The starting design was a 94-residue minibinder that laid a β-sheet and one of its loops against the target, a bacterial hemerythrin domain-containing protein.

Target sequence: MEDPMCDHCGCREYPPIAELSADHVEILALAEQLATATRHGTPVDAAGRDRLRSLLEVHAAKEEVGLYPLLIAQMGEQADAYSHLEEEHRDIARAIDAGCFEHHAFYALQRHVEEEEEILFSSALFWFDGDTWDELEAVHRGLPSSPTDVG

Starting binder sequence: RLGADATVEVETEDTPLVLHRRIVIRAGDERYLVHFIQQKGSSEVLLRIEVGGRILRAIVDRGRLTVSPDLTPDEAEAVAAVAAVVERVERRAR

Modelled complex:
């Protein structure tokens, strides 16, 4: 099957979206490893779990500080338009912290990513102007580029 | 404006949540890049049209076209021409 998101839609040509989409790929790959260990009853790779948790934290900050508020502003949405996605970040973080990442938690993560990739990224493509893209990029520059990159 | 000799290339991403088409229209030396975006369950089609270094936006909802009220005559003509191409693409896809 194809990548989770196809590049022909054009939204990944914008660096902030390409960055978020790349985060999604890595988050899903790490989360799948945790889900596999849970399914097989094997010990959780603590380093992999810690990496996933740190990556999610930085990624969620990009969305909650940048993407979501900018979408709300440009589309004229209510302040709580994406509160369900923010709560899902907390739910996913709790599942990771529990160290037992059940099939339902992995499925919930997949649907969370799908909503962002399909609905939010295409909305940004339509609604964002050049100044808005610059603002989103500035948010990303103000955050760590990787959870393992402290410099 | 967009005659019968215009070429139209369509790439479609049809997912459970969104229908997204990238439509490239070439008419002579002019090139239009159109993003057709429709969330599943919505009657609204969002059209983002790149032409001549400009971006024009339109919403089509059950045949009703909504655009910025301050479009120049050339921009209004471009939007109308693109909307006609989009209608033909959708008809063929049915």

The structures described here were computed rather than measured, so every effect on binding is a prediction too.

At one end of the interface, the binder's Thr15, Leu17, Val18, Ile37 and Gln39 lay along the target helix carrying Glu114, Glu118, Ile119 and Ser122. Binder residues Glu11, Glu13, His20 and His35 met the target's His8 and Cys9. At the other end, the binder's Leu46, Arg48 and Arg57 gathered around the target's Phe126. Each candidate carried one or two binder mutations and was compared with the running best, initially this design.

The first candidate, Arg57Thr, ranked far lower. On the binder's fifth strand, Arg57 had rested against the target's Phe126 and hydrogen-bonded to the backbone of Phe126 and Phe128. Threonine is probably too short to reach those atoms, and the model found no reliable placement for the binder.

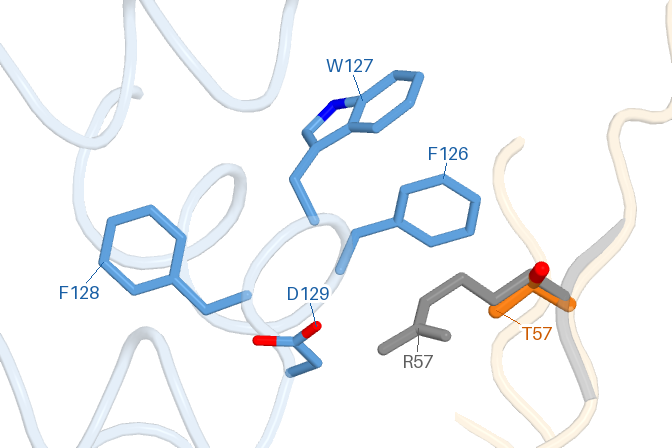
Arg57Thr overlaid on the earlier pose near target Phe126, Trp127, Phe128 and Asp129, with the old side chain gray, the new one orange and target residues blue. The close-ups each come from a single predicted structure, whose polar contacts are dashed; the text counts only contacts that most of the models share.

Glu11Ser and Val18Tyr together were predicted to be very harmful. Glu11, on the first strand, had touched the target's His8, and Val18, on the second, its Glu118. Serine may have lost reach, or tyrosine may have crowded the helix, but the docking was uncertain and neither mutation was tested alone.

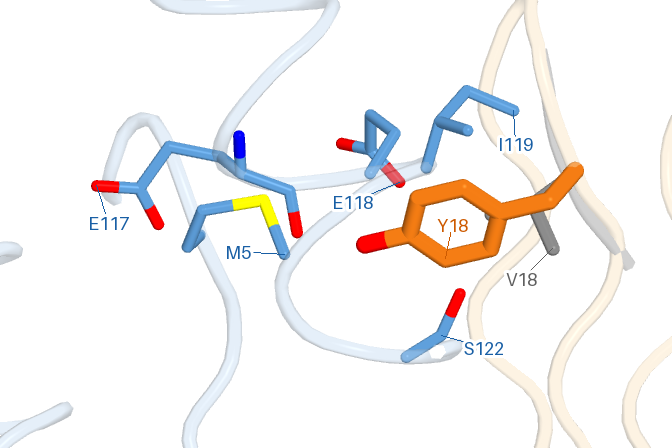
Val18Tyr overlaid on the earlier pose near target Met5, Glu117, Glu118, Ile119 and Ser122.

With Leu47Asn, computed binding fell sharply. Leu47, on the fourth strand, had only grazed the target's Phe126, so its contacts do not explain why no dependable pose emerged. Asparagine may have weakened the binder's own sheet.

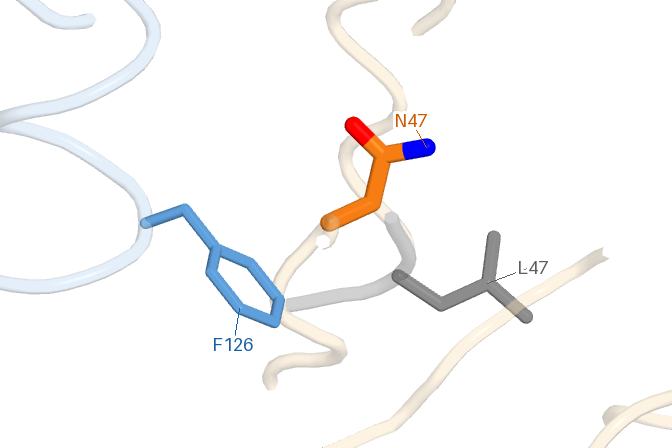
Leu47Asn overlaid on the earlier pose beside target Phe126.

Leu17Arg ranked far higher and became the running best. The loop leucine had lain against the target's Glu114, Glu118 and Ile119. Arginine kept those contacts, reached Glu115, and formed a salt bridge and a backbone hydrogen bond with Glu118. A long, positive side chain appeared to suit this acidic patch, despite the like charge of the target's Arg111 nearby.

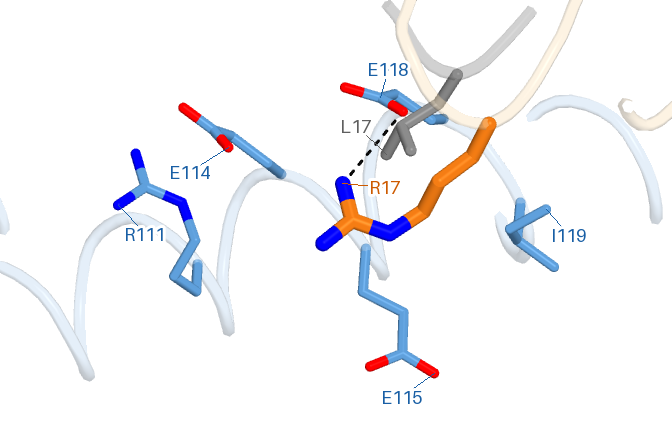
Leu17Arg with target Arg111, Glu114, Glu115, Glu118 and Ile119.

Made on that new background, Thr15Ser sent computed binding steeply down. Like threonine, serine at this loop position touched and hydrogen-bonded to the target's Glu118. Elsewhere, the binder's Gln39 lost contact with the target's Ile119, a small change that hardly accounts for so large a drop.

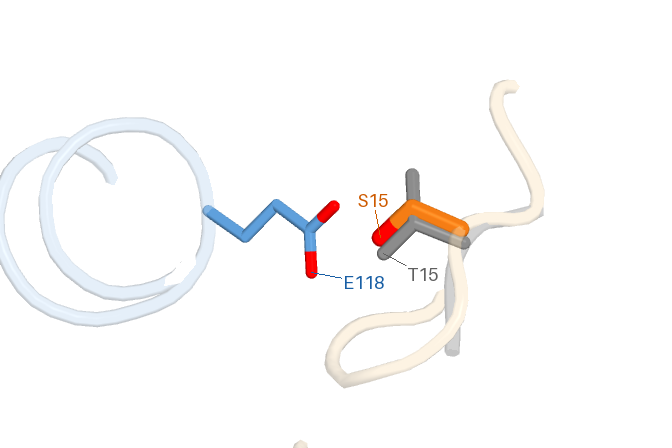
Thr15Ser beside target Glu118.

The pair Arg31Leu and Leu46Lys ranked far below the running best. Arg31, on the third strand, had made no consistent contact with the target, whereas Leu46, on the fourth, had leaned on its Phe126. The complex could not be modeled with confidence, leaving each mutation's share unclear.

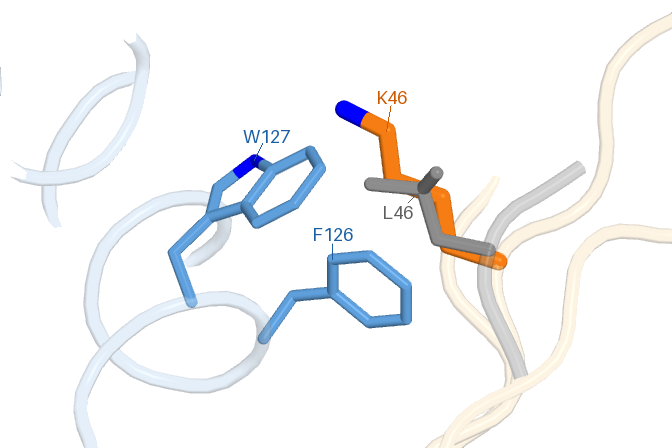
Leu46Lys, from the double mutant, with target Phe126 and Trp127.

Leu46Lys alone was predicted to be strongly harmful, so it needed no help from Arg31Leu to cause a large drop. Lysine still touched the target's Phe126, although the binder's Arg17 no longer lay against Glu114. A charged tip was probably a poor match for this aromatic surface.

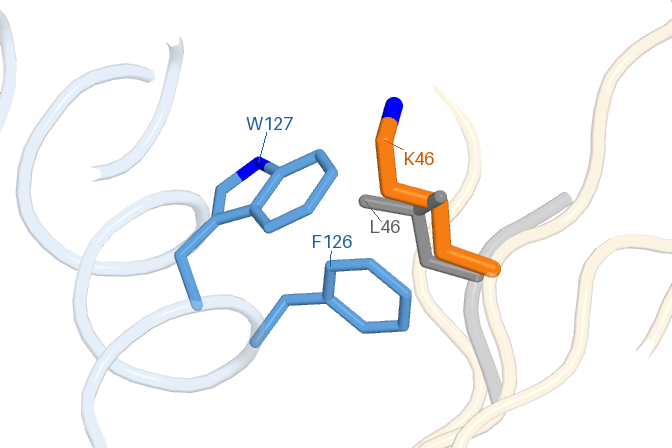
Leu46Lys as a single mutation, with target Phe126 and Trp127.

Computed binding went up with Pro16Ser and Leu46Trp, and both were carried forward. Where Leu46 had contacted only the target's Phe126, tryptophan spread across Met75, Ser123, Phe126 and Trp127. In the loop, Pro16 had brushed the target's Glu118, and serine made similarly faint contact with Glu114 and Glu118. The binder's Gln39 gained hydrogen bonds to Ser123 and the Ile119 backbone, while Arg17 lost its salt bridge to Glu118. The broad indole ring offered a plausible explanation, but the gain could be credited only to the pair.

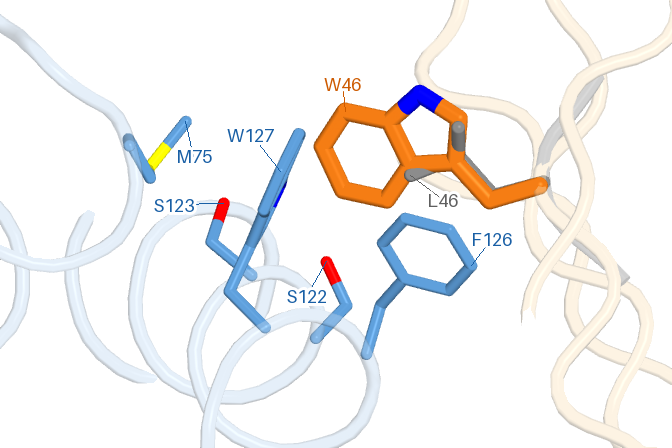
Leu46Trp with target Met75, Ser122, Ser123, Phe126 and Trp127.

Arg57Asn ranked much lower and gave no trustworthy pose. Asparagine can donate hydrogen bonds, but it presumably could not span the distance arginine had covered to the backbone of the target's Phe126 and Phe128.

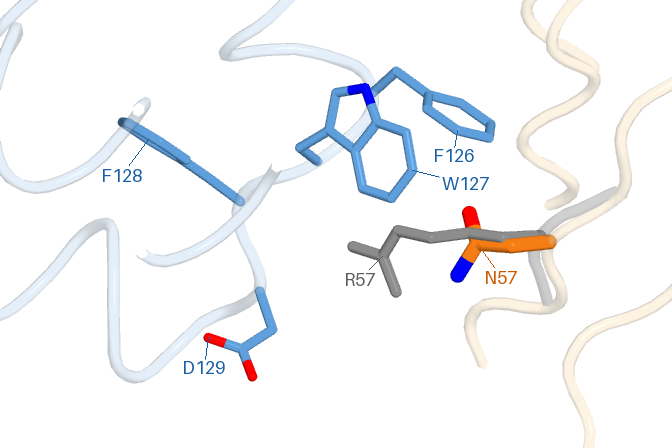
Arg57Asn overlaid on the earlier pose near target Phe126, Trp127, Phe128 and Asp129.

Arg48Leu brought a large fall in computed binding. From the fourth strand, Arg48 had hydrogen-bonded to the target's Tyr14 and Leu125 backbone while lying against Leu125 and Phe126. Leucine cannot make those side-chain bonds, and the binder docked differently, with Leu48 against the target's Val58, Leu143 and Pro144. The arginine had probably helped fix the original placement.

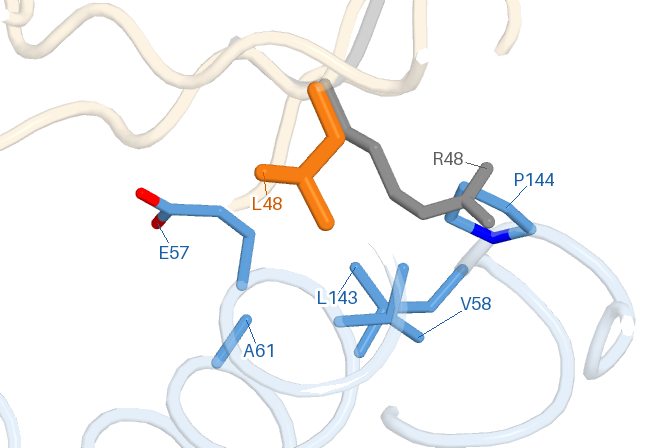
Arg48Leu, with the old binder overlaid on the new pose, near target Glu57, Val58, Ala61, Leu143 and Pro144.

Combining Arg17Asn with Arg48Leu was predicted to be very harmful. In the running best, Arg17 had formed a salt bridge with the target's Glu114. Now the binder shifted: Asn17 hydrogen-bonded to Ser122 and the Glu117 backbone and touched Leu125, while Leu48 sat on the target's Val25. The binder's His20 and Gln39 lost their packing against Cys9 and Ile119, respectively. Because Arg48Leu had already ranked far lower alone, the asparagine's own effect remained unknown.

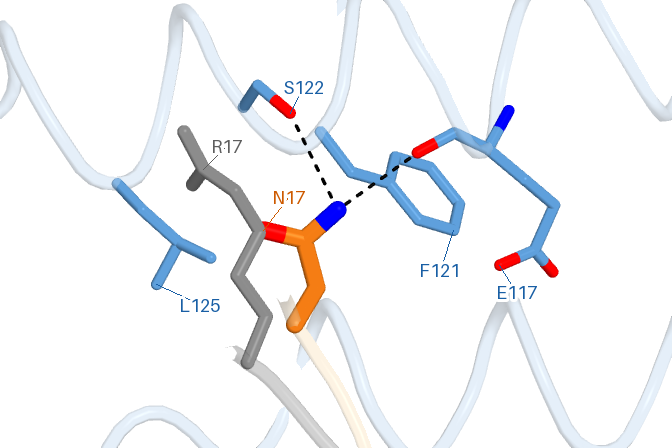
Arg17Asn, with the old binder overlaid on the new pose, near target Glu117, Phe121, Ser122 and Leu125.

Arg57Glu drove computed binding far down, with no convincing pose. Glutamate's carboxylate cannot donate the hydrogen bonds arginine had made to the backbone of the target's Phe126 and Phe128. Taken with threonine and asparagine, this suggested that the position needed both length and donor groups.

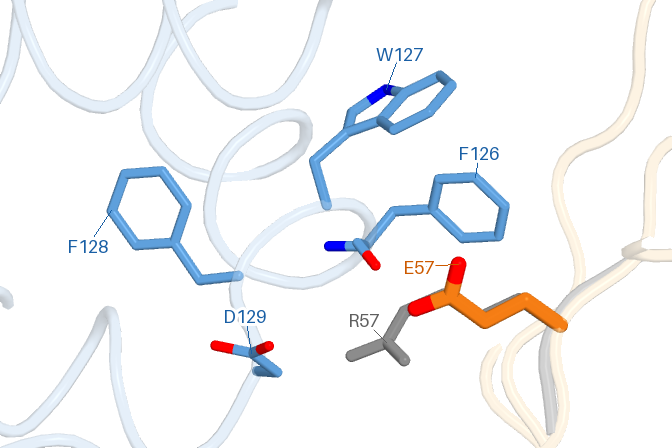
Arg57Glu overlaid on the earlier pose near target Phe126, Trp127, Phe128 and Asp129.

Thr15Ser, tried again with Ser16 and Trp46 present, ranked higher and entered the running best. Serine kept the hydrogen bond to the target's Glu118 but no longer packed against it. The binder's Ser16 gained a backbone hydrogen bond to Glu118, and Gln39 lost its bond to the Ile119 backbone. The same mutation had ranked far lower beside Pro16. Perhaps removing proline, which is rigid and has no backbone NH, allowed the loop to settle differently, though position 46 had also changed.

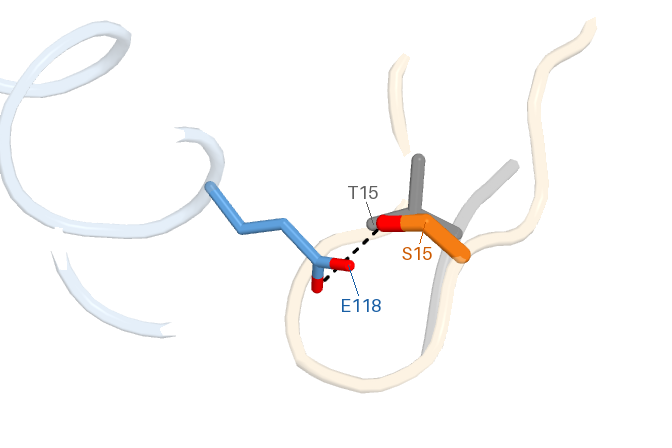
Thr15Ser in the Ser16 and Trp46 background, beside target Glu118.

Arg17Val was predicted to do substantial harm, and its pose was uncertain. Arginine had stretched across the target's Glu114, Glu115, Glu118 and Ile119, pairing its charge with Glu114. Short, nonpolar valine presumably offered these acids little, as had the original leucine.

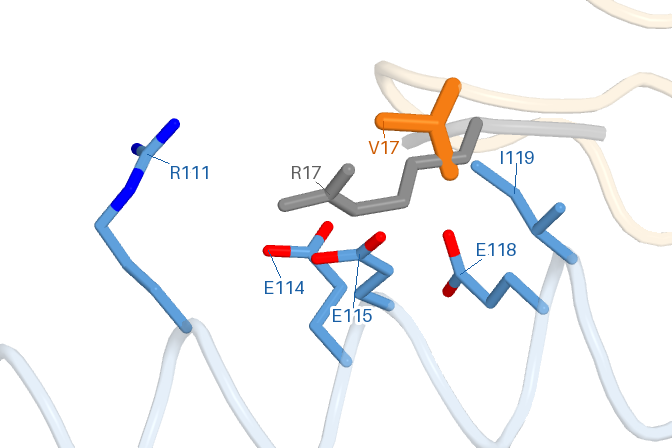
Arg17Val overlaid on the earlier pose near target Arg111, Glu114, Glu115, Glu118 and Ile119.

Leu47Phe ranked lower. Both side chains only skimmed the target's Phe126, but the neighboring Trp46 lost contact with the target's Met75, and the binder's Ser16 bonded to Glu118 through its side chain instead of its backbone. As with asparagine here, the effect may have come indirectly, through the binder's own packing.

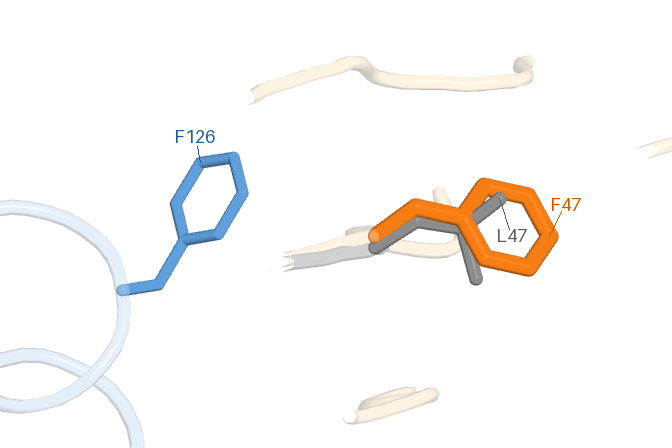
Leu47Phe beside target Phe126.

Computed binding dropped heavily with Ile59Met. On the fifth strand, both residues lay against the target's Phe126 and Trp127, and Ser16 again traded its backbone bond to Glu118 for a side-chain one. These contacts leave the size of the drop unexplained, although branched isoleucine may have held the strand more firmly than flexible methionine.

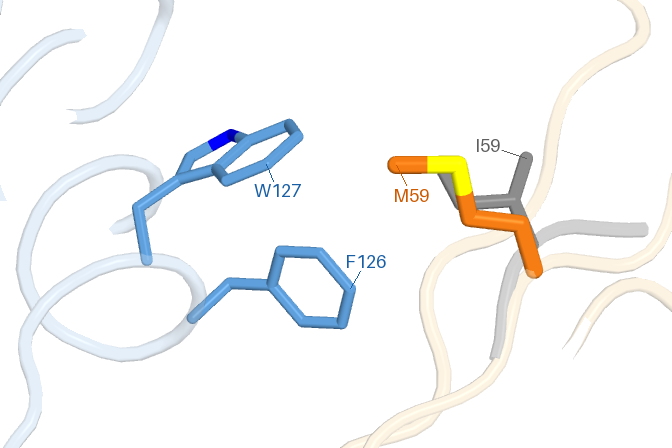
Ile59Met with target Phe126 and Trp127.

The best design overall carried Thr15Ser, Pro16Ser, Leu17Arg and Leu46Trp. It ranked far above the start, and its interface was predicted with confidence.

Final binder sequence: RLGADATVEVETEDSSRVLHRRIVIRAGDERYLVHFIQQKGSSEVWLRIEVGGRILRAIVDRGRLTVSPDLTPDEAEAVAAVAAVVERVERRAR

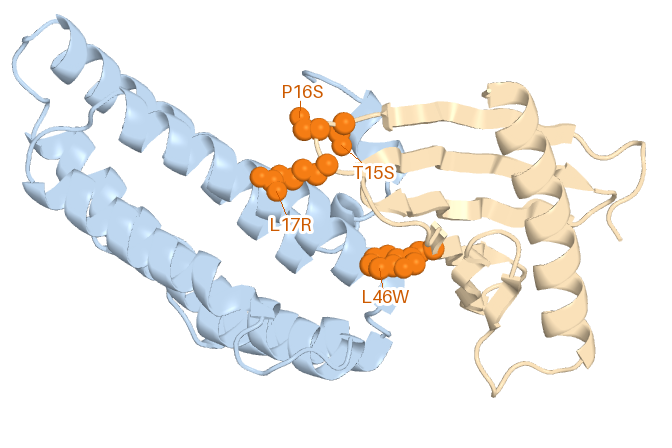
The whole final complex, with the target pale blue, the binder pale orange and the side chains that differ from the start shown as orange spheres.

Against this target, the predictions favored a binder that served two chemically different patches. For the acidic helix around the target's Glu114 and Glu118, they favored a long, positive side chain at binder position 17, preceded by serines at 15 and 16 that hydrogen-bonded to those glutamates. Ser15 was preferred only once Ser16 and Trp46 were present. Around the target's Phe126 and Trp127, they favored hydrophobic cover from the binder's Trp46, adopted together with Ser16, and from Ile59. Beside these, the binder's Arg48 and Arg57 supplied long hydrogen-bond donors that reached the target's backbone.

The predictions disfavored shorter or acidic replacements for those two arginines, valine or leucine at 17, lysine at 46, methionine at 59, and the pairing of Ser11 with Tyr18. They also favored keeping Leu47, even though it scarcely met the target.